How do you hold on to a helix that carries acidic side chains right beside greasy ones? A binder has to cover the nonpolar surface without stranding the charges. That is the problem posed by our target, a VRR-NUC domain-containing protein from Sphingomonadaceae, and our binder is a nanobody. Every structure here is a model, and every verdict on binding is a prediction drawn from a modelled interface.

Here is the target: MAELEAEIEDDVVAWAVLRGWLVRKMVYPGRRGCPDRWFFKAGRLVIIEFKRAITGRLSGNQGRERKRFAEAGWTVHVVDDRDTACMLLEGKPYVRD

And here is the starting nanobody: QVQLVESGGGSVQAGGSLRLSCAASGTISSNLYMGWFRQAPGKEREGVAALSVRRGTTYYADSVKGRFTVSLDNAKNTVYLQMNSLKPEDTALYYCAAFDPNARRGGIGEILWYWGQGTQVTVSA

Modelled complex:
């Protein structure tokens, strides 16, 4: 069942702040493709781009920026559900069959 | 603007129960999450429980799952924290909070917070 991207994002942010994460919704001045949410806690940084599973795709700008981040050694996680996002923030490996 | 007033704190023996109330006034938008944070002496403030005003979805810290329940009475704009099976470790100043995780301020997205003044909970061994 598809959910709105904003609902998933907001719920994950609420989950995170309850656990002491500093959360920022990020935007570049004058440039597109900034990853949506940056999560900071205890020296960790987790960067998450939220999208709906059925209708959401990264824009071309988001996809190119994700590649630039990866080349710099940083993963922008693309997430379409609450459980995956929460597992990433807990530091637990997410394993699918 | 949202104003939050807590009540219901007090002293209780371990194993006991307390119910905290937080009356909210002002403009309460459905985008808000409401809940409880606590701070013990010498420790940082930590989240306890929260809920989405619009959806009613609840969130709990691991240390309180199964013992604490957060709920909202929309008619009274009051959020509750039912605390059962209390432990000395639950002793803290409990704050009601409301927050919008996606508020816009000057074109910048950030979390907008409203805080109560706190109510003391003391749990004796």
């Amino acid at each position: 069942m598809a959910e709105l991207e904003a609902e998933i994002e907001d719920d994950v942010v609420a989950w995170a702040v309850l656990r002491g994460w500093l959360v920022r919704k990020m935007v570049y001045p004058g440039r597109r493709g900034c990853p949506d949410r940056w999560f900071f806690k205890a020296g960790r940084l987790v960067i998450i781009e939220f999208k709906r599973a059925i209708t959401g795709r990264l824009s071309g700008n988001q996809g190119r920026e994700r590649k630039r981040f990866a080349e710099a050694g940083w993963t922008v996680h693309v997430v379409d559900d609450r459980d995956t996002a929460c597992m990433l923030l807990e530091g637990k490996p997410y394993v699918r069959d | 603007q949202v104003q939050l007033v807590e009540s219901g704190g007090g002293s209780v023996q371990a194993g006991g129960s307390l119910r905290l109330s937080c009356a909210a006034s002002g403009t309460i938008s459905s985008n808000l999450y409401m809940g409880w944070f606590r701070q013990a002496p010498g420790k940082e403030r930590e989240g306890v429980a929260a809920l989405s005003v619009r959806r009613g979805t609840t969130y709990y810290a691991d240390s309180v799952k199964g013992r604490f329940t957060v709920s909202l009475d929309n008619a009274k704009n009051t959020v509750y924290l039912q605390m059962n099976s209390l432990k000395p470790e639950d002793t803290a100043l409990y704050y009601c909070a409301a927050f919008d995780p996606n508020a816009r301020r000057g074109g910048i997205g950030e979390i907008l917070w409203y805080w109560g003044q706190g109510t003391q909970v003391t749990v004796s061994a």

We number straight along each chain, without an antibody scheme. At the outset, the binder's Y33 and R55 meet the target's D11, its F99, I111 and W113 cover the target's V13, A14 and V17, and its framework reaches L18 and R19. Each variant is built on the current lead and compared with it.

With Y59V/I111L, the binder is predicted to bind more tightly. In CDR2, Y59 hydrogen-bonds to the target's D11, whereas valine lies against the nonpolar A14, W15 and L18, and the binder's T57 picks up the bond to D11. In CDR3, leucine touches the target's V13 as isoleucine does. The better nonpolar fit may explain the gain, and both substitutions go forward.

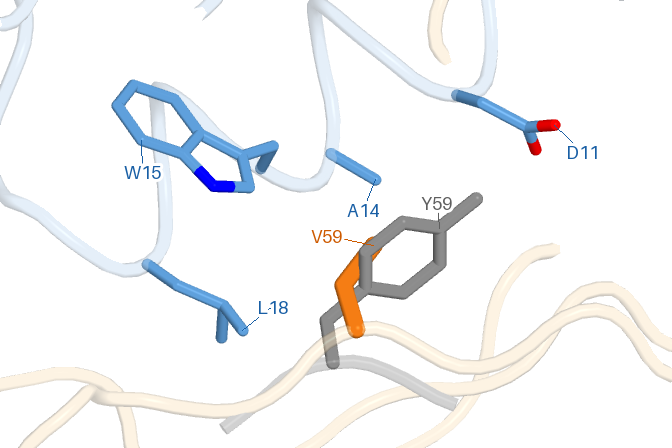
Y59V beside the target's D11, A14, W15 and L18, with the old side chain gray, the new one orange and the target's residues blue. Dashes in these pictures mark polar contacts in a single prediction; the discussion ignores those that don't recur across predictions.

Once M34L/L111T is made, the binder is expected to grip far more loosely. Position 34, in CDR1, has no lasting contact either way. Threonine at 111 gives up the target's V13 and only grazes V17, so I suspect it is too small and polar for this patch.

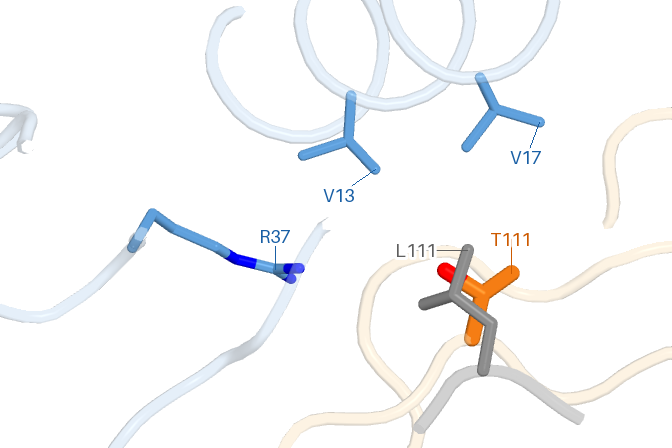
L111T with the target's V13, V17 and R37.

T57W/N102D strengthens predicted binding. Tryptophan in CDR2 trades threonine's hydrogen bond for broad contact with the target's D11 and R82, while the binder's R55 gains a salt bridge to E7. In CDR3, aspartate loses asparagine's hydrogen bonds to the target's D10 and R37. The added surface plausibly outweighs those losses, and this pair joins the current lead.

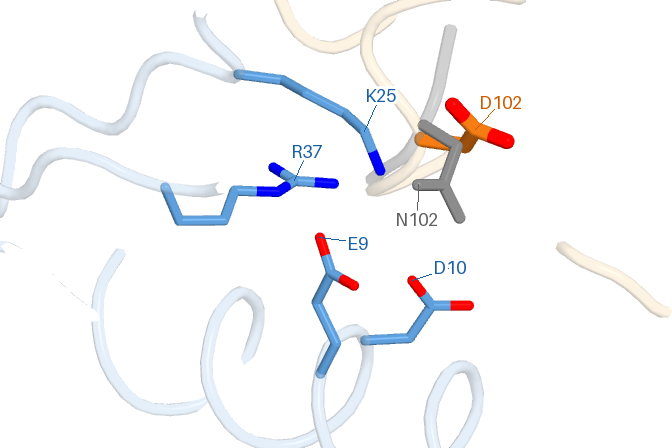
N102D with the target's E9, D10, K25 and R37.

With R55Y/V59Y/D102R/E110Y, the modelled binder holds far less tightly. R102 gains a salt bridge to the target's D10, and Y59 bonds to D11 again. But tyrosines at 55 and 110 erase salt bridges to the target's E7, D11 and R24, and the binder's Y33 loses side-chain contact with D11. Disruption around that aspartate may be the main cost.

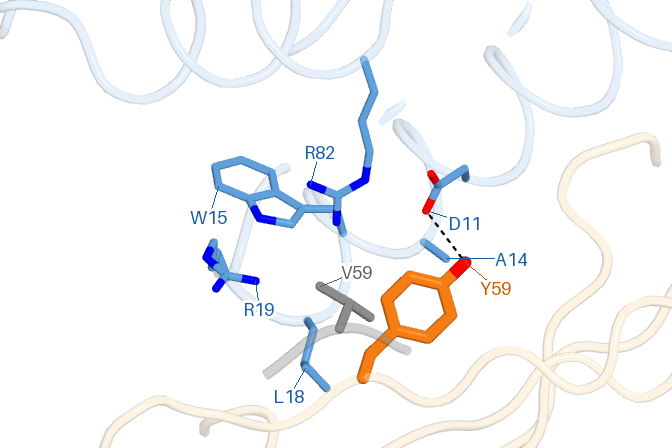
V59Y with the target's D11, A14, W15, L18, R19 and R82.

Make Y33I/E110P, and the predicted grip is far looser. The model cannot place this binder reliably, so we can only consider what is removed. Y33 covers the target's D10, D11 and A14 and hydrogen-bonds to D11, which isoleucine's side chain cannot do. Proline takes away the salt bridge to the target's R24 and constrains CDR3.

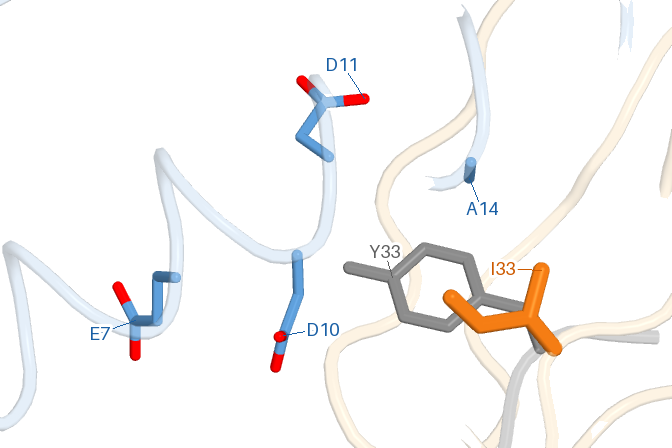
Y33I with the target's E7, D10, D11 and A14.

R55K/A103R weakens computed binding. Lysine keeps the salt bridge to the target's D11 but loses arginine's hold on E7, and the binder's E110 sits less closely against R24. Position 103 makes no sustained contact before or after. Losing E7 may matter here, though the substitutions are not tested apart.

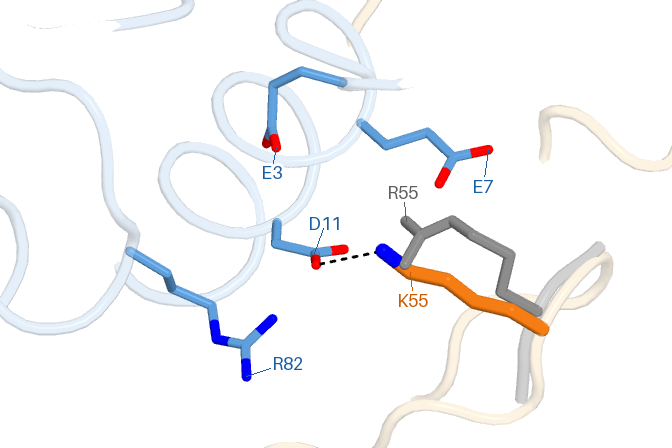
R55K with the target's E3, E7, D11 and R82.

With R54G/V59Y/G109S/E110W, the binder is predicted to bind about as tightly, and the current lead stays. Positions 54 and 109 only brush the target to begin with. Salt bridges to the target's R24 and E7 disappear, but Y59 lies along W15, L18 and R19, and the binder's W57 shifts onto A14, W15 and L18. Nonpolar gains seem to offset polar losses.

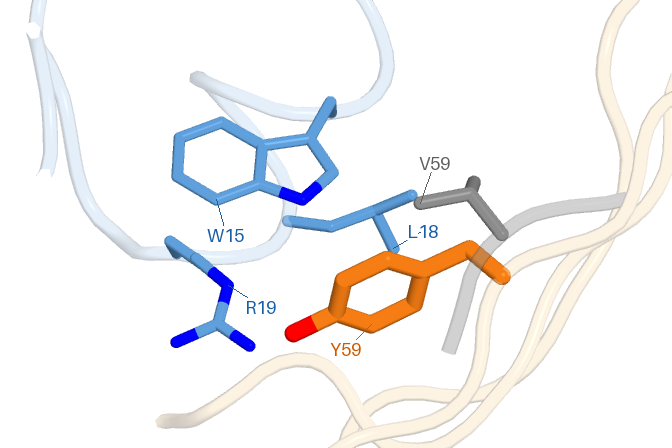
V59Y with the target's W15, L18 and R19.

Once R54Y/R55G/P101L/L111N is made, we expect a far weaker grip, and no dependable pose emerges. Glycine removes the charge facing the target's E7 and D11, leucine replaces a proline resting on D10 and V13, and asparagine puts a polar group where leucine covers V13. We cannot apportion the blame.

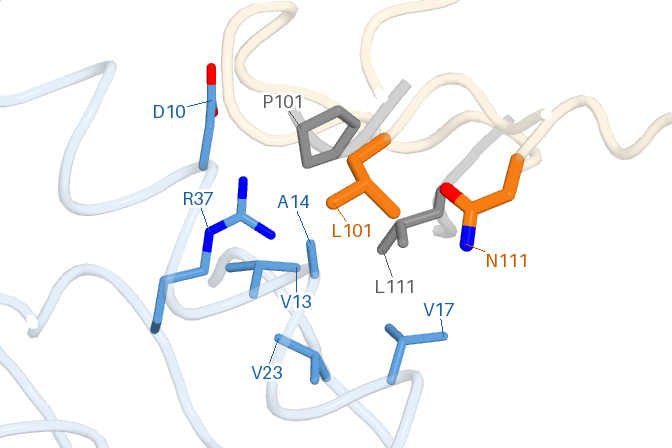
P101L and L111N with the target's D10, V13, A14, V17, V23 and R37.

W57T/P101I sharply weakens predicted binding. Threonine regains its hydrogen bond to the target's D11 but surrenders tryptophan's contact with R82, and the binder's R55 loses its salt bridge to E7. Isoleucine at 101 adds contact with the target's A14, while the backbone bond to R37 goes. My inference is that the large ring at 57 is missed.

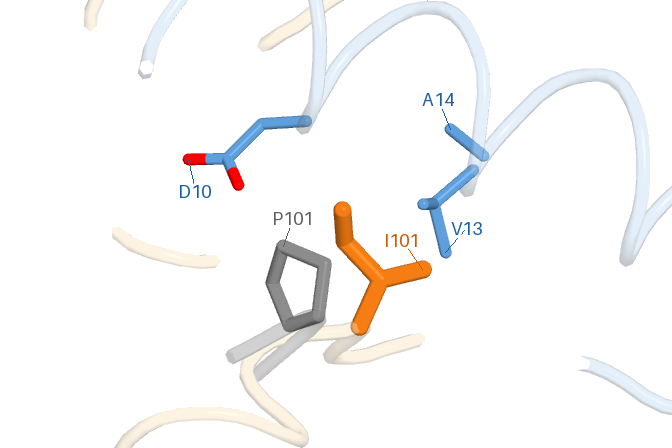
P101I with the target's D10, V13 and A14.

With P101E/G109L, the binder is expected to bind far less tightly, and its position is uncertain. Glutamate would bring a negative charge beside the target's D10 and nonpolar V13. Leucine adds bulk where glycine skims the target's V23, R24 and K25. Either could be the trouble.

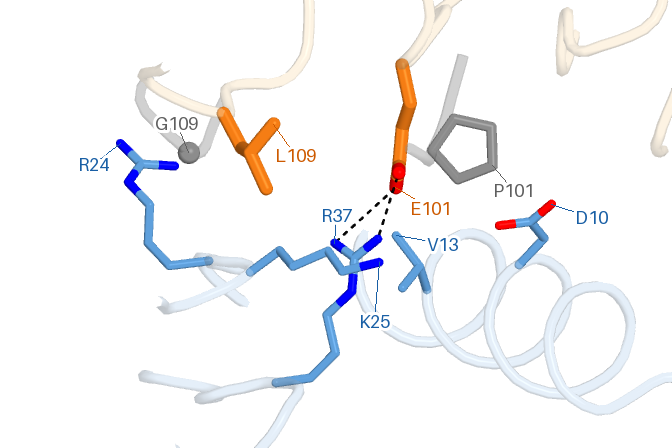
P101E and G109L with the target's D10, V13, R24, K25 and R37.

Once M34L/R55K/V59F/P101V is made, the predicted grip tightens. Phenylalanine adds the target's A14 to valine's contacts with W15 and L18, and V101 covers D10, V13 and A14. The binder's W57 reaches W15, and its Y33 gains a hydrogen bond to the backbone of D10. K55 keeps the salt bridge to D11, and L34 stays out of the interface.

Fuller coverage of the helix seems to outweigh lost bonds to the target's E7, R24 and R37. All four substitutions enter the current lead, and notice that M34L and R55K have each appeared in a losing variant: company matters.

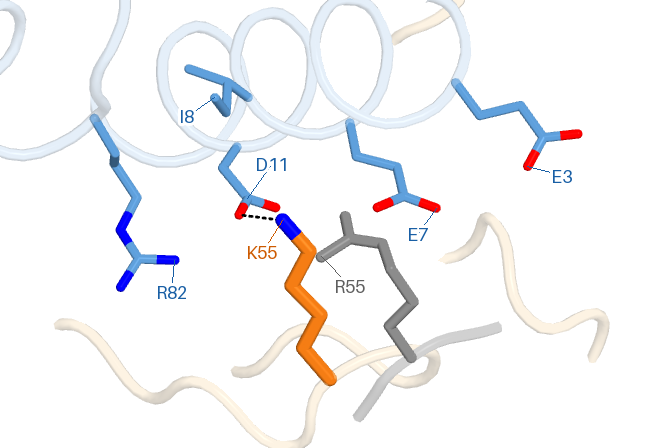
R55K with the target's E3, E7, I8, D11 and R82.

F59I/F99H greatly weakens modelled binding, leaving no trustworthy pose. Both phenylalanines touch the target's A14, and F59 also covers W15 and L18. Since valine is tolerated at 59 earlier, the more polar histidine in CDR3 is a reasonable suspect, but nothing isolates it.

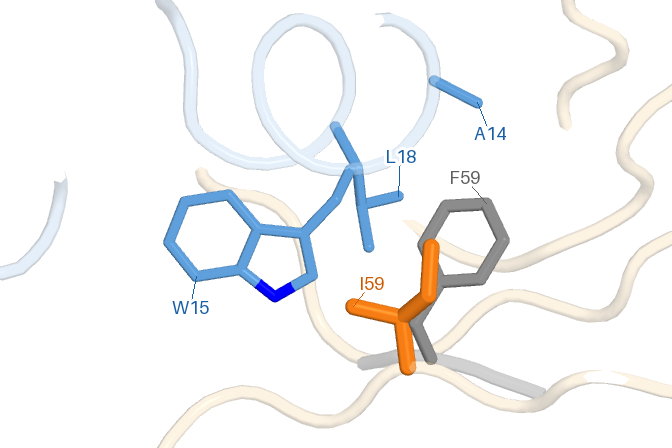
F59I with the target's A14, W15 and L18.

With R54Q/V101P, predicted binding is far weaker. Glutamine loses arginine's contact with the target's E7, proline leaves A14, and the binder's Y33 loses its bond to the backbone of D10. Salt bridges form from the binder's R105 and E110 to the target's D10 and R24, apparently without compensating. Earlier leads carry proline here, so these contacts hardly explain so large a drop.

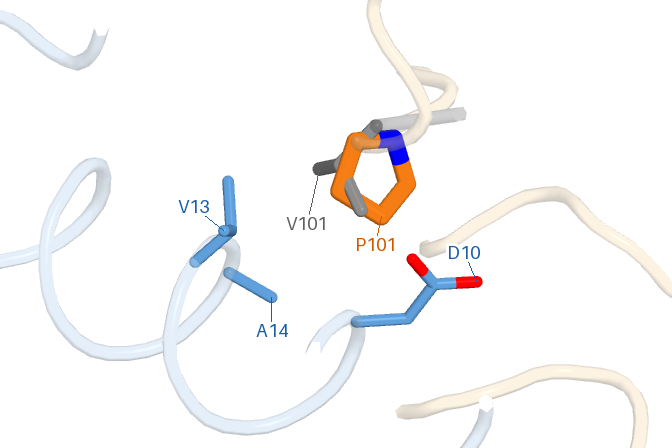
V101P with the target's D10, V13 and A14.

Make Y33L/S52A, and the expected grip is far looser, with no reliable placement. S52, in CDR2, only grazes the target's D11. Y33 hydrogen-bonds to that side chain and to the backbone of D10 and D11. Leucine has neither the ring nor the hydroxyl, so it is the likelier cause.

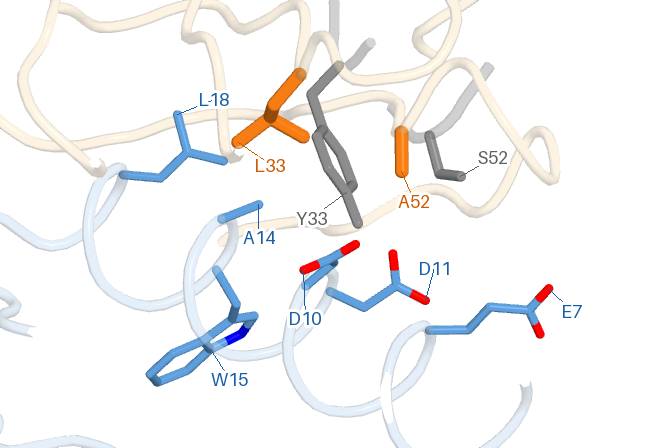
Y33L and S52A with the target's E7, D10, D11, A14, W15 and L18.

Y33R/S52G/K55W/G109L severely weakens predicted binding, and the model settles on no convincing arrangement. Arginine might seem suited to the target's D10 and D11, but it cannot reproduce tyrosine's shape. Tryptophan also removes lysine's salt bridge to D11, while positions 52 and 109 start with only glancing contacts. The individual effects remain unresolved.

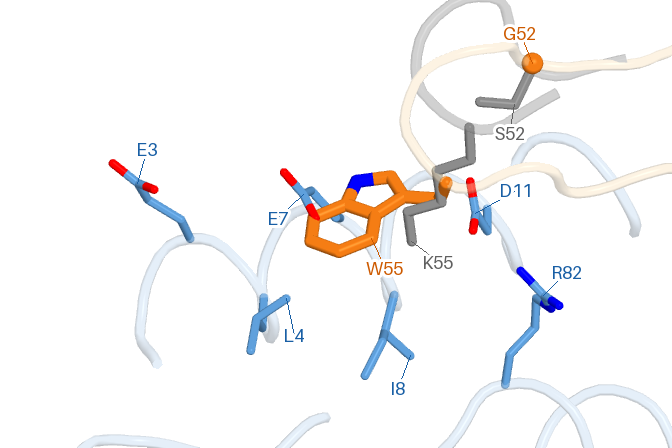
K55W and S52G, with the variant laid onto the earlier design's pose, near the target's E3, L4, E7, I8, D11 and R82.

With Y33T/K55R/F59L/F99L, the binder is predicted to bind far less tightly, and its pose is doubtful. Arginine keeps the charge at 55, but three aromatic rings around the target's A14 are gone. Threonine has a hydroxyl, though probably too short a reach to stand in for tyrosine.

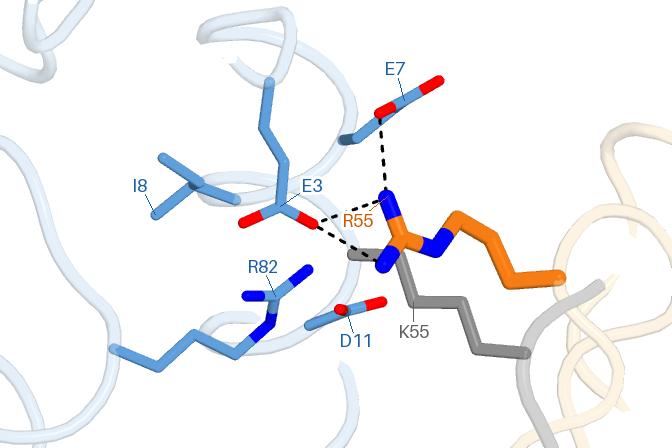
K55R with the target's E3, E7, I8, D11 and R82.

Once K55Y/W57V/F59L/L111Y is made, the computed grip is far looser. Y55 touches the target's E7 but offers D11 no salt bridge. V57 abandons the target's W15 and R82, L59 loses L18, and Y111 moves from V17 to V23. A restored backbone bond from the binder's V101 to R37 seems too little to offset this retreat from the helix.

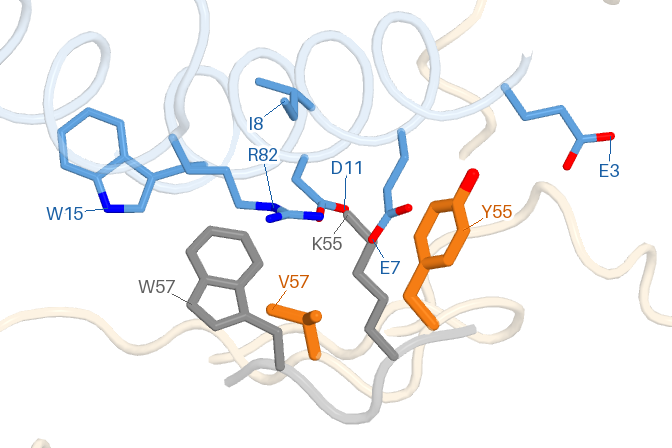
K55Y and W57V with the target's E3, E7, I8, D11, W15 and R82.

The best design overall carries M34L/R55K/T57W/Y59F/P101V/N102D/I111L. It is predicted to bind far more tightly than the starting nanobody, with a confidently modelled interface.

Here is its sequence: QVQLVESGGGSVQAGGSLRLSCAASGTISSNLYLGWFRQAPGKEREGVAALSVRKGWTFYADSVKGRFTVSLDNAKNTVYLQMNSLKPEDTALYYCAAFDVDARRGGIGELLWYWGQGTQVTVSA

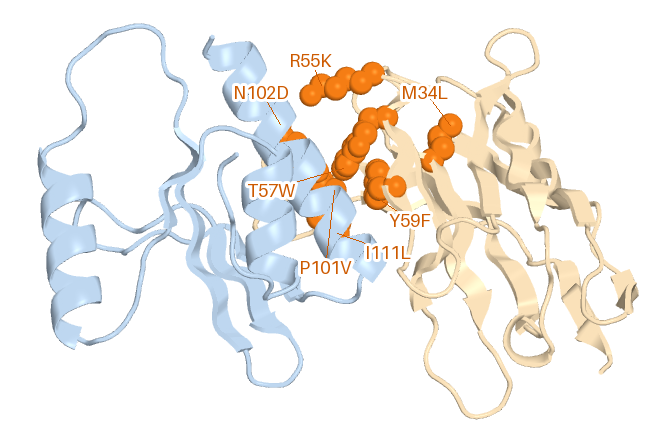
The final complex, with the target pale blue, the binder pale orange and the side chains that differ from the start as orange spheres.

So what does this target want? Remembering that substitutions always come in groups here, the predictions favor a binder that satisfies the target's D11 and covers the nonpolar stripe of V13, A14, W15, V17 and L18. For D11, that means tyrosine at binder position 33 and lysine or arginine at 55. For the stripe, it means tryptophan at 57, phenylalanine at 59 and 99, a compact nonpolar residue such as valine at 101, and leucine at 111. The binder's W113 stays against V17 throughout the leads, as its framework F37, G47, Y60 and D62 do against L18 and R19.

The predictions argue against replacing the binder's Y33, removing the charge at 55, shrinking 57, or putting polar side chains at 99, 101 or 111. The outlying salt bridges to the target's E7 and R24 look expendable when the helix itself is well covered.